# Worked rounds: a nanobody against a bacterial DUF4258 domain

The target is a DUF4258 domain-containing protein from bacteria, and the binder is a nanobody of 117 residues.

Target sequence: MDIKKLRIAVKKENIEWRKHVFQRMLERNIDRADVKTVIMEGEMIENYEDDKLFPSALFFKVVNIRPLHTVVAFDKKQNKAYIITAYEPNLEMFESDYKTRKKK

Starting binder sequence: QVQLVESGGGLVQPGGSLRLSCAASRSISSFAEMGWYRQAPGKERESVASHDSDGSTYYADSVKGRFTISRDNAKNTVYLQMNSLKPEDTAVYYCTTRGSDSAQRSWGQGTQVTVSS

Folding the sequences together gives this model.
């Protein structure tokens, strides 16, 4: 993931917010500003370069004492970000650092 | 944990058609994305098609115009309609999803598609 180009695109508001993702964000009390903060200031904790239509990545940041994850895909040719999902990581799935996946 | 079961593969002549099915153990409306990948012998796994919950679709250039992804929410099933099949389409086809609350990518066991005269 080219994080520098991704962050430029997000700062310019070149972001696709699909209806399904927006509805899930409302259900989870995650607003657009939270998602942008996670991408702009957060840590890329997983990199999905093999996502073939567009590479994607998982970002993490604690925002207002909440651990948040955002998956974002990036079209490098059009400099456009696609928000795939956003959620608060579950400690059943992640270690207490909210970054490391638990082994099954 | 999500279970994905593919079916509908088989042997078909060039120019023929197949419809693959992927049944999910959970409601398919709960996934951020569902899609199909394929892997031919000695090649890396490649994306074929994807479908998000809003109805947007993506296709690899090699299959555009020949393959169609669709879904049936009532049956928790995603389909890949494959038309005008070519020997180059011979591969194991895998159903895959990305979860909307853990980013976990899950894979089915695959179904073999063989295009041969």
């Amino acid at each position: 993931m080219d994080i520098k180009k991704l962050r430029i695109a997000v700062k310019k508001e070149n972001i696709e917010w699909r209806k399904h993702v927006f509805q899930r964000m409302l259900e989870r009390n995650i607003d657009r500003a939270d998602v942008k903060t996670v991408i702009m200031e957060g840590e890329m904790i997983e990199n999905y370069e093999d996502d073939k239509l567009f590479p994607s990545a998982l970002f993490f940041k604690v925002v207002n004492i909440r651990p948040l994850h955002t998956v974002v895909a990036f079209d490098k040719k059009q400099n456009k970000a696609y928000i795939i999902t956003a959620y608060e990581p579950n400690l059943e799935m992640f270690e207490s650092d909210y970054k490391t996946r638990k082994k099954k | 944990q999500v279970q994905l079961v593919e079916s509908g593969g088989g042997l078909v002549q060039p120019g023929g058609s197949l419809r693959l099915s992927c049944a999910a153990s959970r409601s398919i409306s709960s996934f951020a994305e569902m899609g199909w990948y394929r892997q031919a012998p000695g090649k890396e796994r490649e994306s074929v098609a994807s479908h998000d919950s809003d109805g947007s679709t993506y296709y690899a250039d090699s299959v555009k115009g020949r393959f169609t992804i669709s879904r049936d929410n009532a049956k928790n099933t995603v389909y890949l309609q494959m038309n005008s099949l070519k020997p180059e389409d011979t591969a194991v086809y895998y159903c895959t999803t990305r979860g909307s609350d853990s980013a976990q990518r899950s894979w089915g066991q695959g179904t073999q598609v063989t295009v041969s005269s």

Every structure and binding outcome here is a computer prediction; none has been measured in the laboratory. Residues are numbered sequentially along each chain, so the binder's numbers may differ from standard antibody schemes.

The site on the target combines a helical face (K19, H20, V21, R24, R28), strand residues (Y48, V71, I84, T85, Y87) and loops (R18, D50 to F54, M93, F94, R101). It is rich in positive charge, with an acidic spot at D50 and D51 and greasy side chains such as L53, F54 and M93.

In the starting design, binder D52, S53 and D54 in CDR2 meet target R18, K19 and H20, while Y58 rests against L53. In CDR3, R98 and R105 both form salt bridges with target D51. The backbones of S100 and S102 hydrogen-bond to the target, and Q104 hydrogen-bonds to R101.

Each round tests one variant of the parent, the best design so far. A variant predicted to do better becomes the next parent.

## Round 1

Is the variant with D to G at position 52 (CDR2) and S to E at position 102 (CDR3) predicted to outperform the parent at binding?

No, it is predicted to underperform by a wide margin, and the parent stays. In the parent, D52 forms a salt bridge with target R18, and S102 uses its backbone to hydrogen-bond to Y87 and R101 while touching M93. The variant has no reliable predicted placement, so its new contacts can't be read. Glycine has no charge to offer R18, which may contribute, but the two substitutions are not separated.

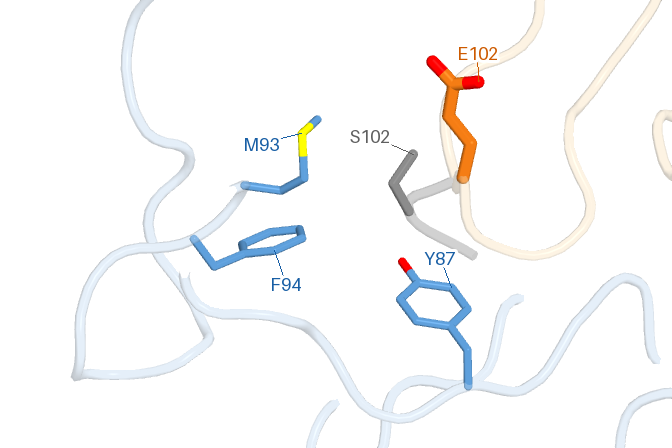
Close-up of S to E at position 102 with target residues Y87, M93 and F94; the old side chain is gray, the new one orange and the target's residues blue. Here and below, any dashes link polar atoms that lie close in one sampled model; the text follows the consensus of the predictions, so the two can differ.

## Round 2

I'm deciding whether to order the variant with R to N at position 105, in CDR3. Is it expected to bind the target better or worse than the parent?

Much worse; predicted binding drops sharply, and the parent stays. R105 forms a salt bridge with target D51. Asparagine is polar but uncharged, so it cannot replace that bond, which is the likely reason. The model finds no dependable pose for the variant.

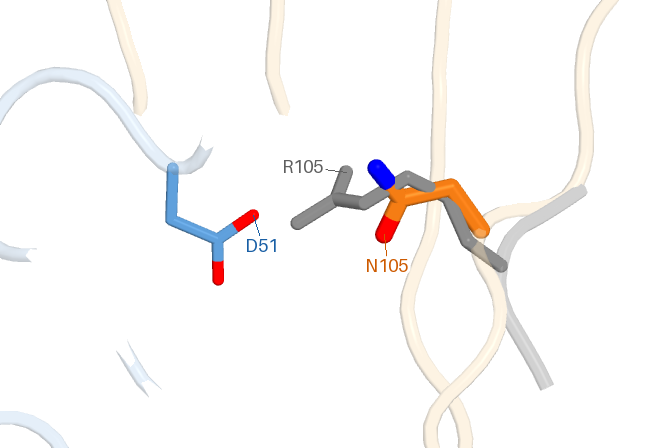
Close-up of R to N at position 105, the variant laid onto the earlier design's pose, with target residue D51.

## Round 3

Estimate whether R to L at position 98 together with D to T at position 101, both in CDR3, improves, impairs or maintains binding.

It likely impairs binding, and severely; the parent stays. R98 lies against target Y48 and forms a salt bridge with D51, whereas D101 makes only marginal contact with R28 and Y87. Leucine keeps bulk but loses the charge that D51 attracts, so position 98 is the likelier source of trouble. That remains an inference, since the pair was tested together and no trustworthy pose emerges.

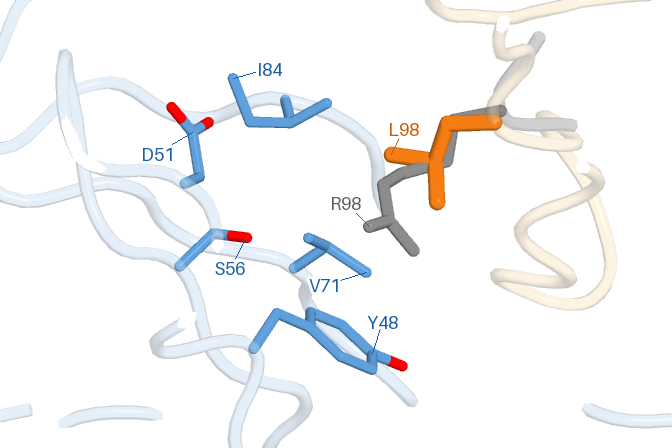
Close-up of R to L at position 98 with target residues Y48, D51, S56, V71 and I84.

## Round 4

In the computational model, does S to D at position 100, in CDR3, tighten or loosen the complex with the target?

It tightens the modelled complex, and the variant becomes the parent. S100 contributes only backbone hydrogen bonds to target R28 and T85. D100 keeps these and adds side-chain contacts: salt bridges with R24 and R28 and a hydrogen bond to H20. A negative charge beside two arginines plausibly explains the gain, even though D54 of the binder loses its packing against H20.

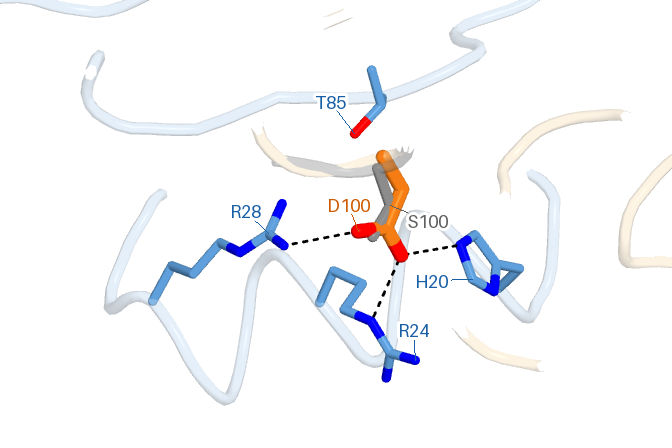
Close-up of S to D at position 100 with target residues H20, R24, R28 and T85.

## Round 5

Is the variant with S to K at position 29 (CDR1) and Q to W at position 104 (CDR3) predicted to outperform the parent at binding?

No, it is predicted to underperform by a wide margin, and the parent, now carrying D100, stays. Position 29 keeps its backbone hydrogen bond to target R24. At position 104, Q touches M93 and hydrogen-bonds to R101; W leans on R101 but loses both of those contacts. The lost hydrogen bond may matter, as may a new positive charge near R24, and the pair leaves the two unresolved.

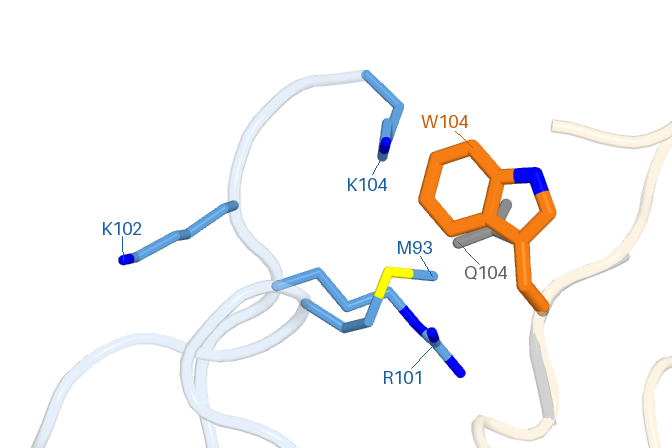
Close-up of Q to W at position 104 with target residues M93, R101, K102 and K104.

## Round 6

I'm deciding whether to order the variant with D to E at position 54, in CDR2. Is it expected to bind the target better or worse than the parent?

Neither; predicted binding is about the same, and the parent stays. D54 packs against target R18, and its side chain hydrogen-bonds to the backbone of K19 and H20. E54 keeps the packing and the bond to H20 but not the one to K19, while binder S56 loses a hydrogen bond to R18. Both residues carry the same negative charge, which probably accounts for the small effect.

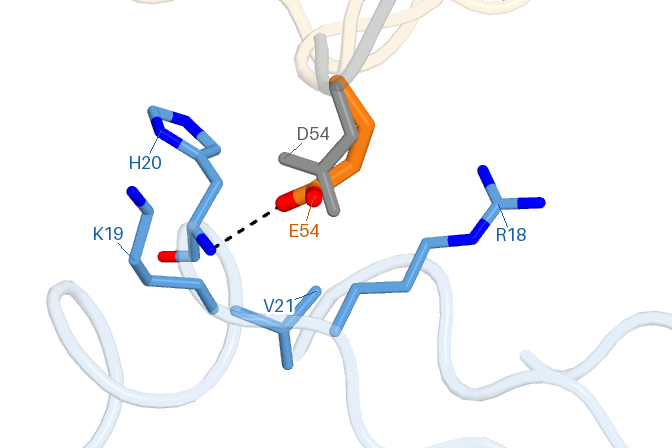
Close-up of D to E at position 54 with target residues R18, K19, H20 and V21.

## Round 7

Estimate whether F to V at position 31 (CDR1) together with D to Q at position 101 (CDR3) improves, impairs or maintains binding.

It likely impairs binding, and the parent stays. Position 31 only grazes target H20 before and after. D101 makes slight contact with R28 and Y87, and Q101 packs more firmly on R28. Elsewhere, D100 trades its hydrogen bond to H20 for one to T85, and D54 and S56 lose contacts with R18. Weaker engagement of R18 may contribute, but the contacts don't settle which substitution is responsible.

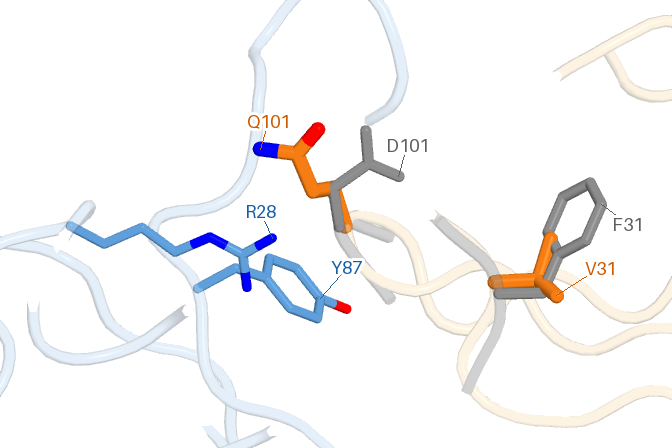
Close-up of D to Q at position 101 and F to V at position 31 with target residues R28 and Y87.

## Round 8

In the computational model, does D to E at position 52, in CDR2, tighten or loosen the complex with the target?

It loosens the modelled complex, and the parent stays. In this parent, D52 makes only slight contact with target R18. E52 reaches toward target K52 instead, again only slightly, and D54 loses its hydrogen bond to the backbone of H20. The charge is unchanged, so the longer side chain may simply fit less well here.

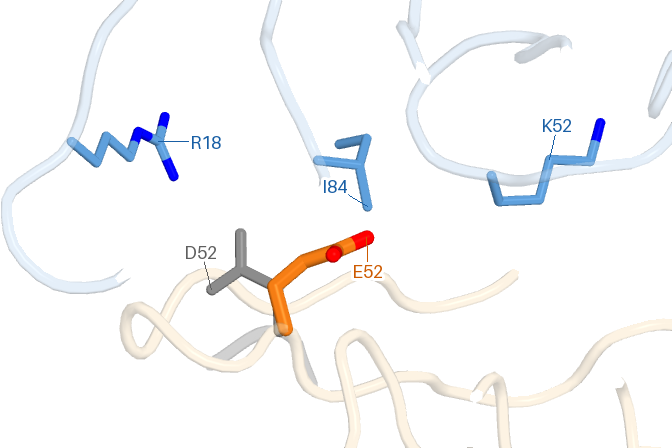
Close-up of D to E at position 52 with target residues R18, K52 and I84.

## Round 9

Is the variant with D to E at position 54 (CDR2) and G to S at position 99 (CDR3) predicted to outperform the parent at binding?

Yes, it is predicted to outperform, and both substitutions are carried into the new parent. E54 shows the same contacts as in Round 6, where it was roughly neutral alone. The advantage therefore appears only once S99 is present, either from S99 itself or from the combination. Yet G99 barely touches target T85 and S99 has no lasting contact at all, so the contacts don't explain the gain.

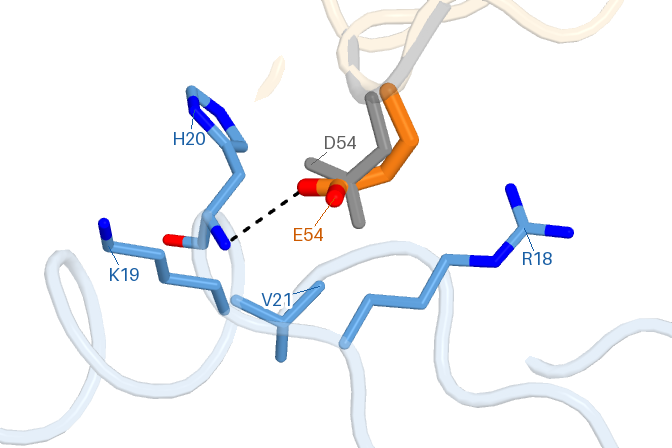
Close-up of D to E at position 54 with target residues R18, K19, H20 and V21.

## Round 10

I'm deciding whether to order the variant with R to S at position 98 and D to F at position 100, both in CDR3. Is it expected to bind the target better or worse than the parent?

Much worse; predicted binding drops sharply, and the parent stays. R98 pairs with target D51, and D100 pairs with R24 and R28. Serine and phenylalanine are both uncharged, so neither can sustain those salt bridges, a plausible cause of the loss. No reliable pose is available to show what replaces them, or which change costs more.

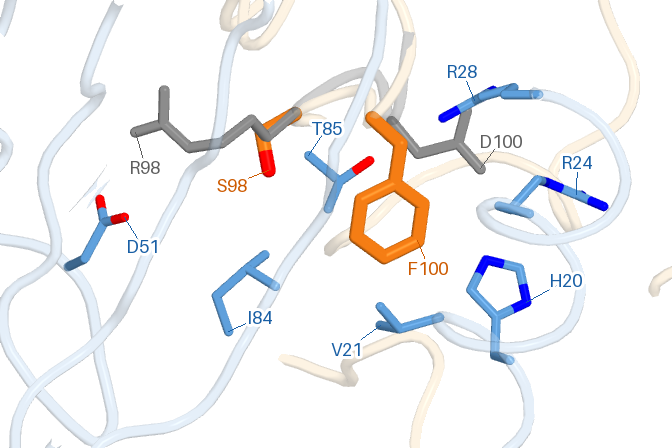
Close-up of D to F at position 100 and R to S at position 98, the variant laid onto the earlier design's pose, with target residues H20, V21, R24, R28, D51, I84 and T85.

## Round 11

Estimate whether Y to N at position 58 (CDR2) together with D to G at position 100 (CDR3) improves, impairs or maintains binding.

It likely impairs binding, and severely; the parent stays. Y58 packs on target K52 and L53, while N58 reaches only L53. G100 keeps the backbone hydrogen bonds to R28 and T85 but loses every side-chain contact with H20, R24 and R28. Neighboring D101 picks up a salt bridge with R28, apparently too little to compensate. Lost charge and lost aromatic surface are both plausible causes.

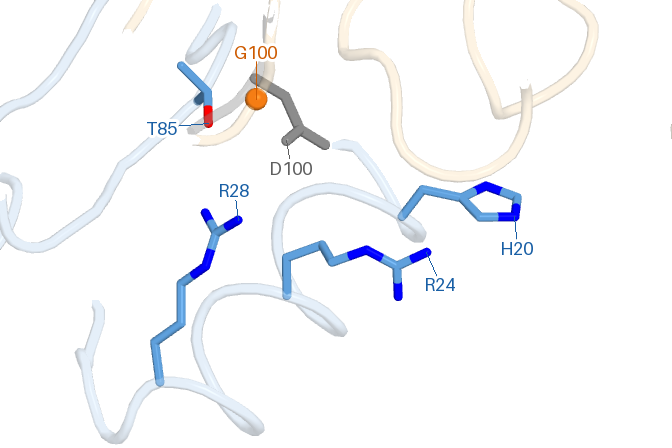
Close-up of D to G at position 100 with target residues H20, R24, R28 and T85.

## Round 12

In the computational model, does E to D at position 54 (CDR2) together with R to T at position 98 (CDR3) tighten or loosen the complex with the target?

It loosens the modelled complex greatly, and the parent stays. D54 retains contact with target R18 and gains some with K19 and H20. T98, by contrast, has no steady contact, so the packing on Y48 and the salt bridge with D51 disappear. Threonine's lack of charge makes position 98 the chief suspect, though the pair doesn't prove it.

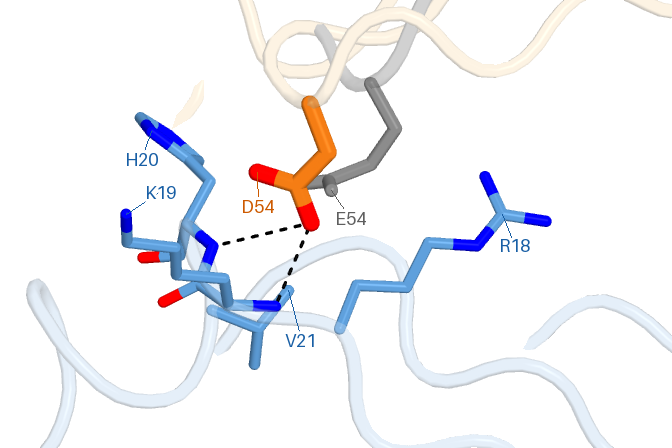
Close-up of E to D at position 54 with target residues R18, K19, H20 and V21.

## Round 13

Is the variant with D to P at position 100 and Q to G at position 104, both in CDR3, predicted to outperform the parent at binding?

No, it is predicted to underperform by a wide margin, and the parent stays. P100 keeps only a backbone hydrogen bond to target T85, losing the salt bridges with R24 and R28. G104 loses Q104's contacts with M93 and R101. The whole binder also shifts in its predicted pose. Both new residues lack the polar side chains they replace, which may explain the drop, but their shares can't be divided.

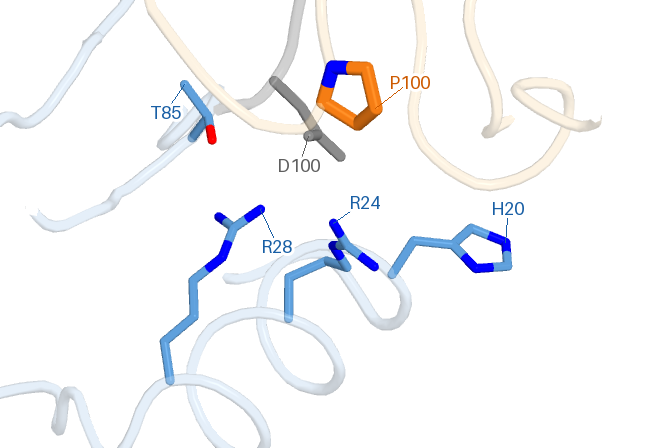
Close-up of D to P at position 100 with target residues H20, R24, R28 and T85.

## Round 14

I'm deciding whether to order the variant with R to A at position 98 and D to Q at position 101, both in CDR3. Is it expected to bind the target better or worse than the parent?

Much worse; predicted binding drops sharply, and the parent stays. Alanine is small and neutral, so it cannot reproduce R98's salt bridge with target D51, a likely contributor. D101 has only slight contacts to lose. The variant's placement is too uncertain to interpret, and the two effects remain entangled.

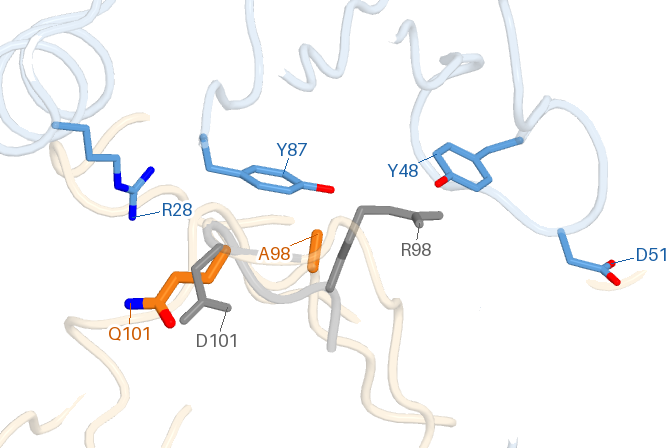
Close-up of D to Q at position 101 and R to A at position 98 with target residues R28, Y48, D51 and Y87.

## Round 15

Estimate whether D to W at position 101, in CDR3, improves, impairs or maintains binding.

It likely improves binding, and W101 joins the new parent. Surprisingly, W101 touches target R28 and Y87 as lightly as D101 does. The visible gains lie elsewhere: E33 packs on L53, D52 packs on F54, and E54 forms a salt bridge with R18, while S53 loses its packing on H20. These contacts fit a better complex, but they don't show how tryptophan brings them about.

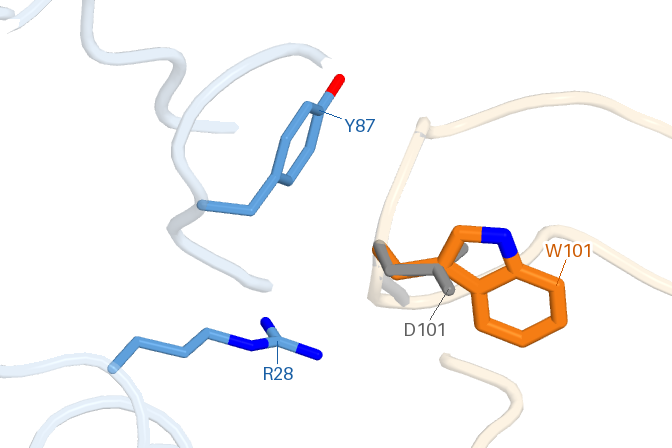
Close-up of D to W at position 101 with target residues R28 and Y87.

## Round 16

In the computational model, does E to D at position 54 together with Y to K at position 58, both in CDR2, tighten or loosen the complex with the target?

It loosens the modelled complex greatly, and the parent stays. D54 preserves the salt bridge with target R18 and the hydrogen bonds to the backbone of K19 and H20. K58 gives up Y58's packing on K52 and L53 for contact with F54. Placing a positive lysine in a region that already holds K52 is a plausible problem, though the paired test leaves some doubt.

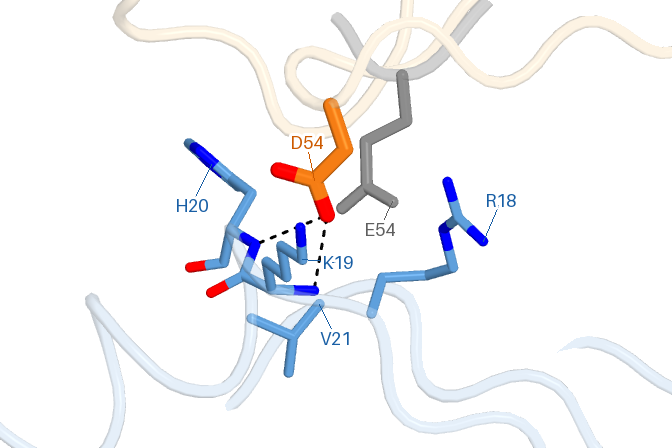
Close-up of E to D at position 54 with target residues R18, K19, H20 and V21.

## Round 17

Is the variant with E to G at position 33, in CDR1, predicted to outperform the parent at binding?

No, it is predicted to underperform, and the parent stays. E33 packs on target L53, and G33 makes no steady contact. D52 and S56 also lose their packing on F54, and E54 loses its salt bridge with R18. Glycine has no side chain to cover L53, which probably contributes to the drop.

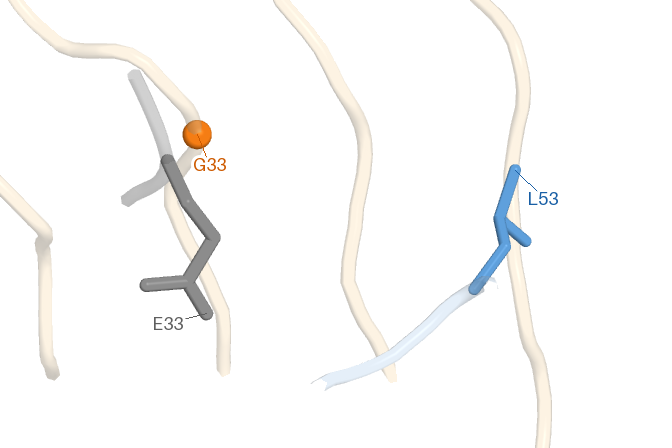
Close-up of E to G at position 33 with target residue L53.

## The final design

The best design overall is the parent left standing after Round 17. It carries four substitutions relative to the start: D to E at position 54, G to S at 99, S to D at 100 and D to W at 101. It is predicted to bind far better than the starting design.

Final binder sequence: QVQLVESGGGLVQPGGSLRLSCAASRSISSFAEMGWYRQAPGKERESVASHDSEGSTYYADSVKGRFTISRDNAKNTVYLQMNSLKPEDTAVYYCTTRSDWSAQRSWGQGTQVTVSS

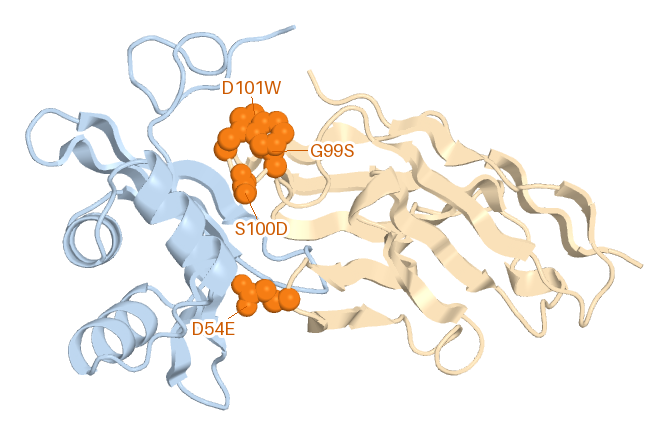
The whole final complex, with the target in pale blue, the binder in pale orange and the side chains that differ from the start as orange spheres.

## What this target wants from a binder

The predictions favor matching charge to charge. Target R24 and R28 call for an acidic side chain at binder position 100: D improves on S when tested alone, while F, G and P all accompany steep losses, each alongside another substitution. Target R18, K19 and H20 suit an acid at position 54, where D and E look nearly interchangeable.

Target D51 wants positive charge. N at position 105 is strongly unfavorable on its own. At position 98, L, S, T and A all appear in much weaker variants; each came with a partner, so the case for arginine is strong but indirect.

Around target K52, L53 and F54, the predictions favor Y at position 58, with N and K both doing badly in pairs, and E rather than G at 33. Position 52 prefers D to the longer E. Q at 104 seems worth keeping for its contacts with M93 and R101, since W and G each appear in much weaker pairs.

Two gains resist a contact-based explanation: W at position 101, and S at 99 in the presence of E54. They are worth keeping in this design, but are weaker grounds for a general rule. Above all, the predictions advise against neutralizing the charged residues that face D51, R24 and R28.